# Antibody substitutions at an acidic helical site on prefoldin subunit 4

A helical surface rich in glutamate and aspartate poses a chemical problem: its carboxylates are well solvated, and a binder that covers them must compensate for the water it displaces. This site on eukaryotic prefoldin subunit 4 mixes such groups with lysines and nonpolar side chains, and the binder is an antibody Fv. All structures and binding effects described here are computed, and none is measured.

Target sequence: MSEVVVTKDDQASINLFGRLNNRYHEASNELASLKKKLEDLEEASNEIMISDEDNTKYLLGEVFVRVENDEADELIDNETERSKAEIEKLHEEMNQAKSKMEELKVVLYAKFGNNINLEED

Starting Fv: VH: QVQLVQSGAEVRKPGASTKVSCKASGYTFTDYPIHWVRQAPGQGLEWMGIISPETDRATYAQKLQGRVTMTRDTSTSTVYMELSSLRSEDTAVYYCARGVNIPIGLLGKGDYWGQGTLVTVSS VL: QSVLTQPSSVSGTPGQRVTISCSGSSSNKGPKYFNWYQQLPGTAPKLLIYGNNNRPSGVPDRFSGSKSGTSASLAISGLQSEDEADYYCAARYRSEKKLVFGGGTKLTVL

Predicted starting complex, target first:
């Protein structure tokens, strides 16, 4: 039975897989948070539409300030666009990470077989 | 499965009122506002207003202000649209809708419409 | 005044690409986000496009939306006979607390 030698490049591939997996899960959590934020922004937009008031509270740092409903709508739109752009960025990042992880997984399991276990959780 | 089921067709005389119901199921009723939209025969869609089932507050289209009232009953998960002082031009199919999330509509959630309620106003 | 203007009709032949325009007010307070609805005869409207350019699940990718300033466009590529319907744009005029539908466009597939 020939002994399979772990090269410096093999160790780099194993380490890269681990970093990509960590980033994938971090990005997944960020994505869930951003989706919740978009839901909250949609609720805020609906509240402005239904509210009796000419202004609304906006959270600025730790302090609520009253802003005109037009200004609140603009703030909501801007944060919505920012959040959508970040979601697109996260999706692309996650797709690239997963694709690279699958490439590494094929190569590493082909070389090491059952002598390696690549954790994806 | 999200579903909006409306009350049946009605025939009314001018000057009367109509009250159309829209029973929601398949989701948390108080989490989403309901729009009312109507469509006269051969005509386009006309937004009538929006109601929050959570707060029972509504905003009405300016054209209908003073004639339309939207209410809800959280115990039956039902919204109501009442239109008073009916005229022949109020003859239309009346729709309730959840998920008409204009302007934002940011998530890939589908919209949900009731089946429509024909209200005919004839002398 | 807060209106959305659509052509009353457009037509095309199967396989063609057609576009339907939707013009809003050109002011700074004009609409920023547009939905598009398809209505087949005798049925409730169905959402085709939301937030300018997003398709809900189940809508074919030959339907696409775009926005330029306060105007929007719906494009239908690979036109099919079942696309014959009425099409409505809709948008919120933000400070006026109102939702507006366009007048509708009848698409005829020749």
């Amino acid at each position: 039975m020939s002994e399979v030698v772990v090269t410096k490049d093999d160790q780099a591939s194993i380490n890269l897989f681990g970093r990509l997996n960590n980033r994938y899960h971090e990005a997944s959590n960020e994505l869930a948070s951003l989706k919740k934020k978009l839901e909250d922004l949609e609720e805020a937009s609906n509240e402005i539409m239904i509210s009796d008031e000419d202004n609304t509270k906006y959270l600025l740092g730790e302090v609520f300030v009253r802003v005109e409903n037009d200004e609140a709508d603009e703030l909501i739109d801007n944060e919505t666009e920012r959040s959508k752009a970040e979601i697109e960025k996260l999706h692309e990042e996650m797709n690239q990470a997963k694709s690279k992880m699958e490439e590494l997984k094929v190569v590493l399991y082909a070389k090491f077989g059952n002598n390696i276990n690549l954790e994806e959780d | 499965q999200v579903q909006l089921v409306q009350s049946g067709a009605e025939v009314r005389k001018p000057g009367a009122s109509t009250k159309v119901s829209c029973k929601a199921s398949g989701y948390t009723f108080t989490d989403y506002p309901i729009h009312w939209v109507r469509q006269a025969p051969g005509q386009g869609l006309e937004w009538m207003g929006i109601i929050s089932p959570e707060t029972d507050r509504a905003t009405y289209a300016q054209k209908l202000q003073g004639r339309v009232t939207m209410t809800r009953d959280t115990s039956t998960s039902t919204v109501y649209m009442e239109l008073s002082s009916l005229r022949s031009e109020d003859t239309a199919v009346y729709y309730c809708a959840r998920g008409v999330n204009i302007p934002i509509g940011l998530l890939g959630k589908g919209d949900y419409w009731g089946q429509g309620t024909l209200v005919t106003v004839s002398s | 005044q807060s209106v959305l203007t659509q052509p009353s009709s457009v037509s095309g032949t199967p396989g063609q690409r057609v576009t339907i325009s939707c013009s809003g007010s050109s002011s700074n307070k004009g609409p920023k986000y547009f939905n598009w609805y398809q209505q087949l005869p005798g049925t409730a409207p169905k959402l085709l496009i939301y937030g300018n350019n997003n398709r809900p699940s189940g809508v074919p990718d030959r339907f696409s939306g775009s926005k330029s300033g306060t105007s929007a466009s719906l494009a239908i590529s690979g036109l099919q006979s079942e696309d014959e319907a009425d099409y409505y744009c809709a948008a919120r005029y933000r400070s006026e607390k109102k939702l507006v539908f366009g007048g509708g466009t009848k698409l005829t597939v020749l």

Binder residues carry H: or L: for the heavy or light chain, and target residues have no prefix. Numbering is sequential along each chain rather than by an antibody scheme. Each design is compared with the parent sequence, meaning the best one so far.

## CDR-H3 and the neighbouring loops

The first design combines H:Gly105Pro + H:Leu106Asp + L:Tyr33Phe. Beforehand, H:Gly105 grazes Glu42, H:Leu106 rests against Leu38 and Lys84, and L:Tyr33 lies on Asp77 and Glu81, hydrogen bonding to the latter. Predicted binding is stronger, and this becomes the parent sequence. H:Pro105 and H:Asp106 only brush Glu42, while L:Phe33 loses the hydrogen bond and adds contact with Thr80. L:Lys32 trades its Asp77 salt bridge for a hydrogen bond to Asn78. Proline may stiffen the loop, but no substitution can be credited individually.

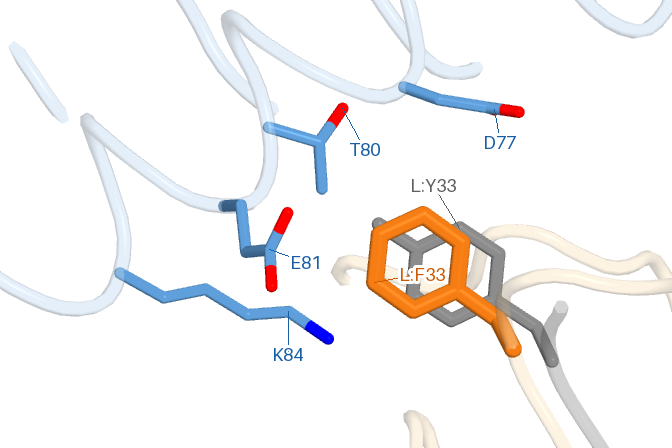
L:Tyr33Phe, with the old side chain gray, the new one orange, and target residues Asp77, Thr80, Glu81 and Lys84 blue. These views use one predicted model apiece and draw its polar contacts as dashes; the text follows the consensus of the predictions, so the two can differ.

In CDR-H2, H:Arg57Phe replaces an arginine in marginal contact with Glu47 and Ile50. The design ranks lower. Phenylalanine only skims Ile50, so it probably gives up a favourable charge near an acidic surface for little burial.

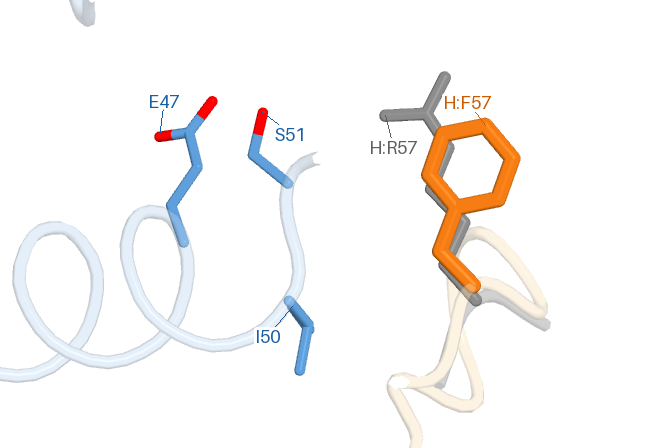
H:Arg57Phe beside Glu47, Ile50 and Ser51.

H:Pro103Leu alters a CDR-H3 residue that just reaches Ser45, Asp77 and Thr80. Predicted binding is essentially unchanged, and proline stays. Leucine lies against Glu42 and bonds to it through the backbone, and L:Arg94 gains a hydrogen bond to Ser45. H:Leu107 leaves Leu38, however, so gains and losses may cancel.

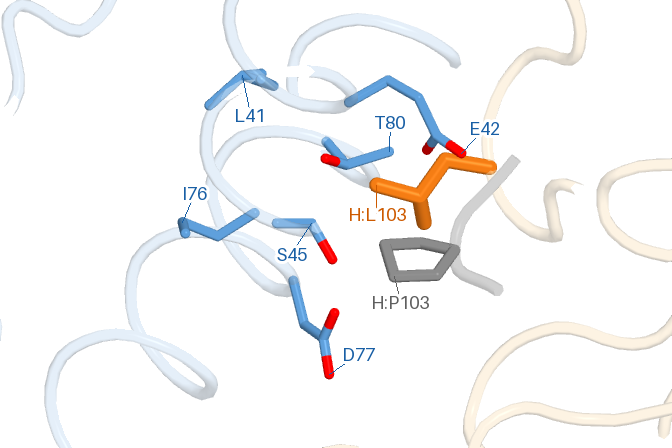
H:Pro103Leu with Glu42, Ser45, Asp77 and Thr80.

Nearby, H:Asn101Phe replaces an asparagine lightly touching Glu42 and Asn46. It comes out ahead in the prediction and is carried forward. The backbones of H:Phe101 and H:Ile102 now hydrogen bond to Glu42, and H:Ile102 settles against Leu38 and Glu42. H:Ile50 loses contact with Met49, as does H:Leu107 with Lys35 and Leu38. The benefit seems to come from a repositioned loop rather than direct packing by the ring.

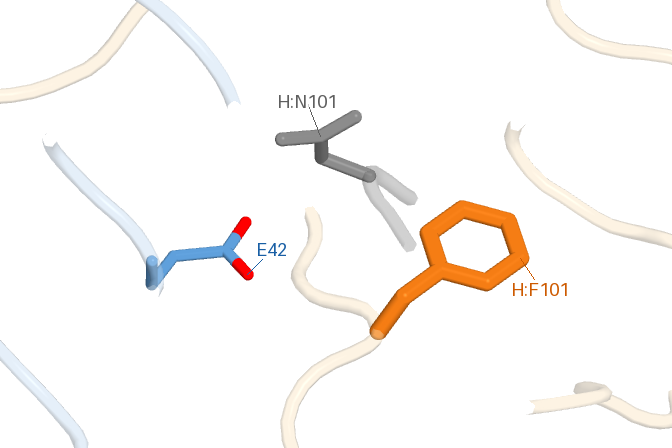
H:Asn101Phe near Glu42, with the old binder laid onto the new pose.

## Around Met49 and the light-chain contacts

H:Ile50Thr puts a smaller, polar residue where the binder's isoleucine meets the target's Ile50. This substitution is expected to hurt and is dropped. Threonine makes only glancing contact with Met49. H:Ile102 also loses its Leu38 contact and Glu42 bond, and H:Asp106 its backbone bond to Lys35, suggesting that nonpolar packing here helps seat CDR-H3.

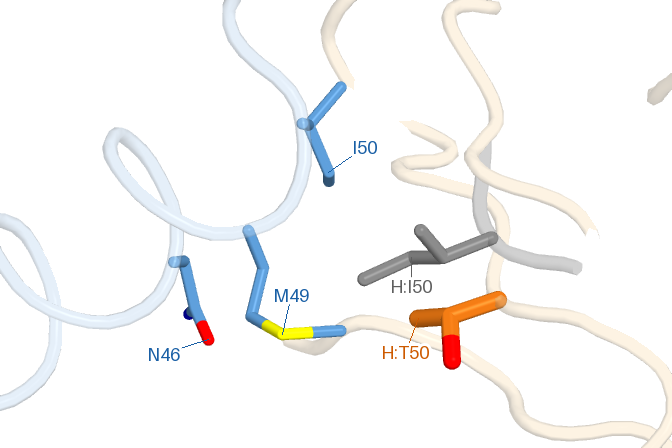
H:Ile50Thr beside the target's Asn46, Met49 and Ile50.

In CDR-L3, L:Arg92Ser removes an arginine that forms a salt bridge with Glu42 and leans on Met49. Predicted binding is weaker. Serine finds no stable partner, and although L:Arg94 and L:Leu99 pick up Met49, the backbone bonds from H:Phe101 and H:Ile102 to Glu42 disappear. The arginine plausibly both offsets the glutamate's charge and orients it toward CDR-H3.

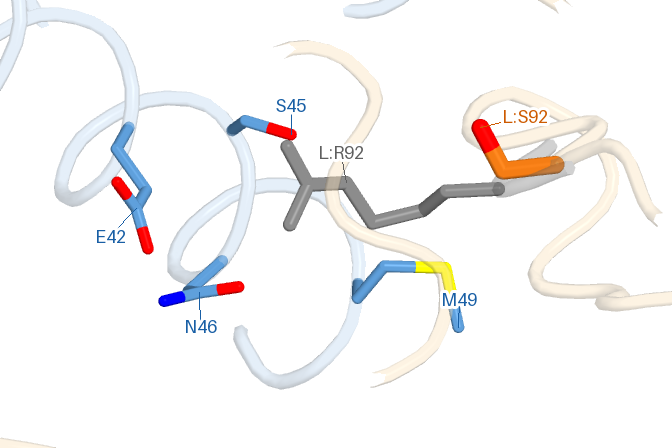
L:Arg92Ser with Glu42, Ser45, Asn46 and Met49.

The next design is H:Thr59Met + L:Phe33Ile + L:Asn53Gln. In the parent sequence, H:Thr59 hydrogen bonds to the Met49 backbone, L:Phe33 covers Asp77 and Thr80, and L:Asn53 hydrogen bonds to Lys84. The combination ranks far lower and is discarded. The complex cannot be modelled reliably, so new contacts are unknown. Losing the threonine hydroxyl, removing the aromatic ring or lengthening the amide side chain could each contribute.

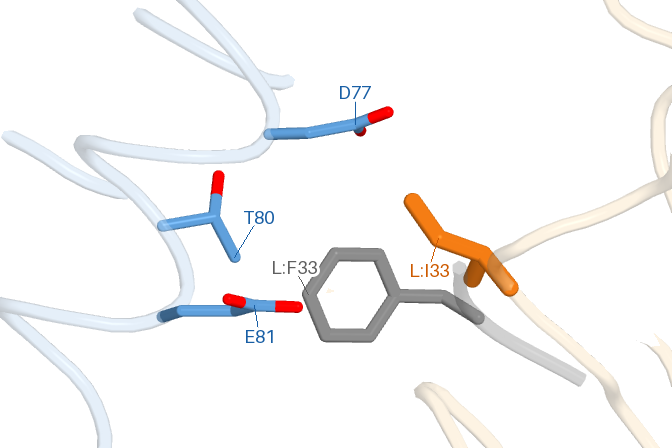
L:Phe33Ile near Asp77, Thr80 and Glu81, with the variant laid onto the earlier design's pose.

## The base of CDR-H3 and the interface rim

H:Gly99Leu adds a side chain at the start of CDR-H3, where glycine scarcely reaches Glu42. The change is expected to help and joins the parent sequence. Leucine touches Glu42 just as faintly, so target contacts do not explain the gain. It may restrict the loop or improve packing within the antibody.

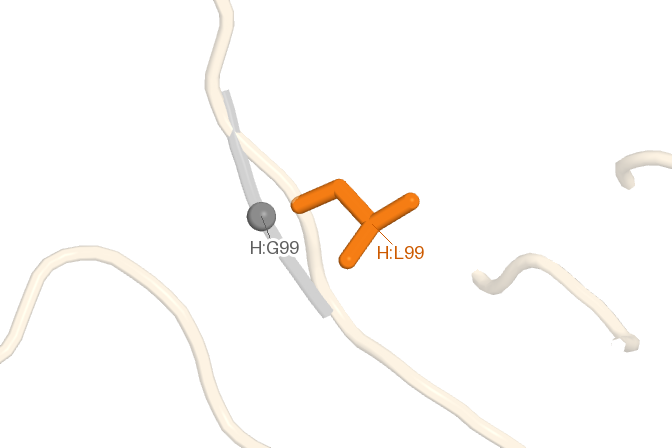
H:Gly99Leu, with no target residue close enough to be drawn.

H:Asp56Gly removes a CDR-H2 carboxylate that has no persistent contact with the target. The design ranks level with the parent sequence and is not adopted. Glycine is equally detached, and a new contact between H:Arg57 and the target's Ile50 brings no evident advantage.

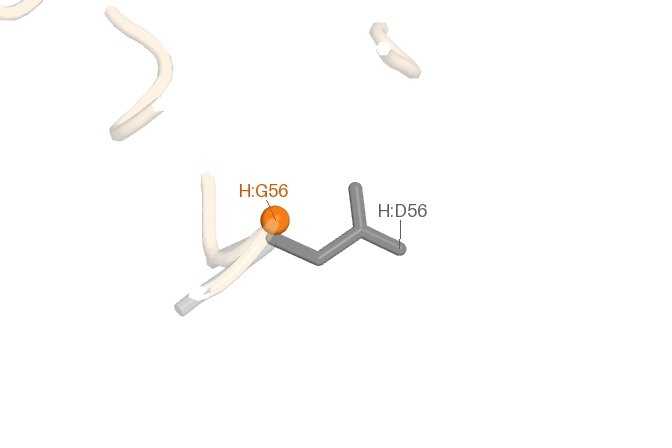
H:Asp56Gly, with no target residue within drawing range.

L:Lys98Thr shortens a residue at the fringe of Met49. The prediction hardly moves, so lysine is retained. Threonine makes the same faint contact, which suggests that this charge contributes little.

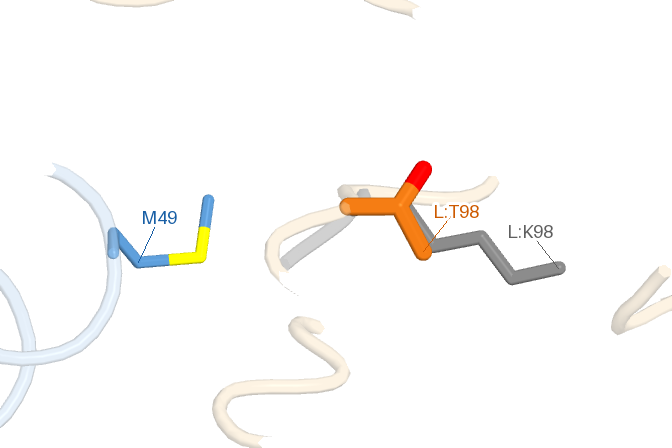
L:Lys98Thr next to Met49.

In CDR-L2, L:Asn53Asp puts a charge on the residue that hydrogen bonds to Lys84. Predicted binding stays about the same, and asparagine remains. Aspartate forms a salt bridge with Lys84 but also sits near Glu88, where repulsion probably offsets the attraction.

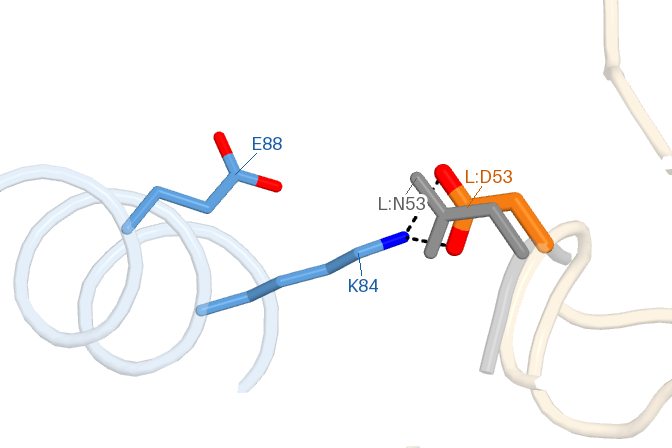
L:Asn53Asp with Lys84 and Glu88.

## The CDR3 loops along the helices

H:Phe101Lys + L:Asn53Asp + L:Arg94Leu changes three loops together. H:Phe101 bonds to Glu42 through its backbone, and L:Asn53 bonds to Lys84. L:Arg94 lies against Ser45, Ile48, Asp73 and Ile76, hydrogen bonds to Ser45 and the Asp73 backbone, and forms salt bridges with Asp73 and Asp77. The design comes out behind in the prediction.

H:Lys101 keeps the backbone bond and pairs with Asp73 and Asp77, while L:Asp53 pairs with Lys84. L:Leu94 contacts Ser45, Ile48, Met49 and Asp73 but makes no polar bonds. Since L:Asn53Asp alone is neutral, the other substitutions are likelier causes. Loss of the arginine's network is a plausible explanation, though it is not isolated.

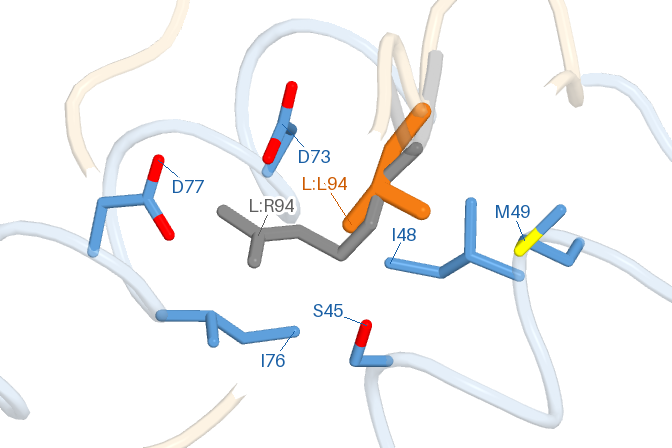
L:Arg94Leu among Ser45, Ile48, Met49, Asp73, Ile76 and Asp77.

H:Pro105Met replaces a proline that by now rests on Lys35 and Ile87. It ranks lower. Methionine keeps those contacts and reaches His91, but H:Ile104 exchanges its Lys35 contact for one with Glu42, and H:Asp106 loses its backbone bond to Lys35. Proline's constraint on the loop may matter more than extra reach.

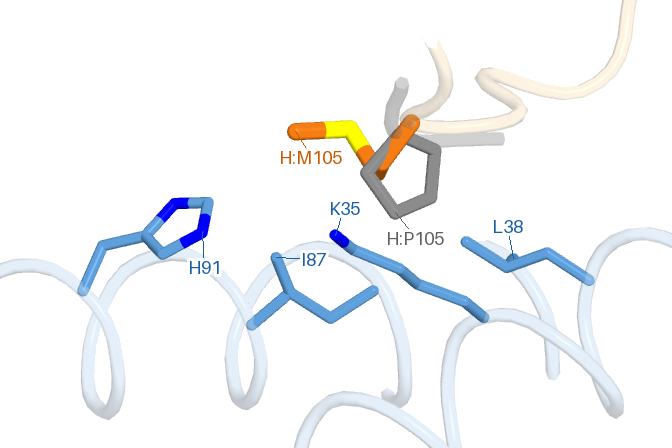
H:Pro105Met with Lys35, Leu38, Ile87 and His91.

In H:Phe101His + H:Asp106Leu + L:Asn54Asp, the outgoing heavy-chain residues make backbone bonds to Glu42 and Lys35 respectively, while L:Asn54 grazes Lys84. Predicted binding is weaker, and the parent sequence stands. H:His101 only brushes Glu42, H:Leu106 lies on Lys35 without the bond, and L:Asp54 pairs with Lys84 close to the like charge of Glu88. H:Val100 and H:Ile102 lose contact with Glu42 and Leu38 respectively. A loosened CDR-H3 may be responsible, but the individual effects cannot be separated.

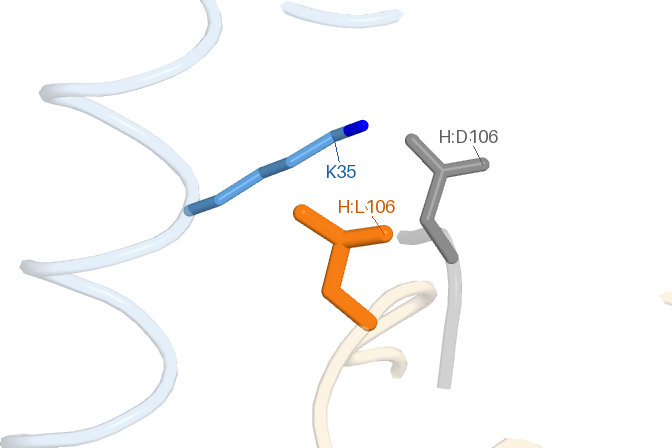
H:Asp106Leu beside Lys35.

## The interface as a whole

The best design carries H:Gly99Leu + H:Asn101Phe + H:Gly105Pro + H:Leu106Asp + L:Tyr33Phe. It ranks far higher than the starting Fv, and its interface is predicted with confidence.

Final Fv: VH: QVQLVQSGAEVRKPGASTKVSCKASGYTFTDYPIHWVRQAPGQGLEWMGIISPETDRATYAQKLQGRVTMTRDTSTSTVYMELSSLRSEDTAVYYCARLVFIPIPDLGKGDYWGQGTLVTVSS VL: QSVLTQPSSVSGTPGQRVTISCSGSSSNKGPKFFNWYQQLPGTAPKLLIYGNNNRPSGVPDRFSGSKSGTSASLAISGLQSEDEADYYCAARYRSEKKLVFGGGTKLTVL

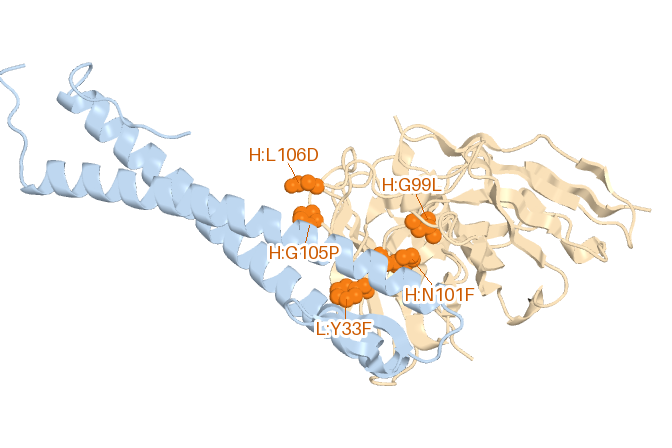
The final complex, with the target pale blue, the binder pale orange and side chains that differ from the start as orange spheres.

The predictions favour a largely nonpolar, probably constrained CDR-H3 that lies across Lys35, Leu38, Glu42 and Thr80 and offers backbone hydrogen bonds to Glu42 and Lys35. Single substitutions support leucine at H:99, phenylalanine at H:101 and proline at H:105, whereas H:Asp106 and L:Phe33 are supported only in combination.

They also favour long, positive side chains in CDR-L3, with L:Arg92 facing Glu42 and, on less direct evidence, L:Arg94 facing Asp73 and Asp77. The target's Met49 and Ile50 suit nonpolar partners such as H:Trp47 and H:Ile50, while H:Thr59 and L:Lys97 bond to the backbone there.

The changes to avoid are small polar residues at H:50 or L:92, phenylalanine in place of H:Arg57, and substitutions that disturb the CDR-H3 backbone bonds. Adding a carboxylate beside Lys84 brings no predicted gain, probably because Glu88 lies so close.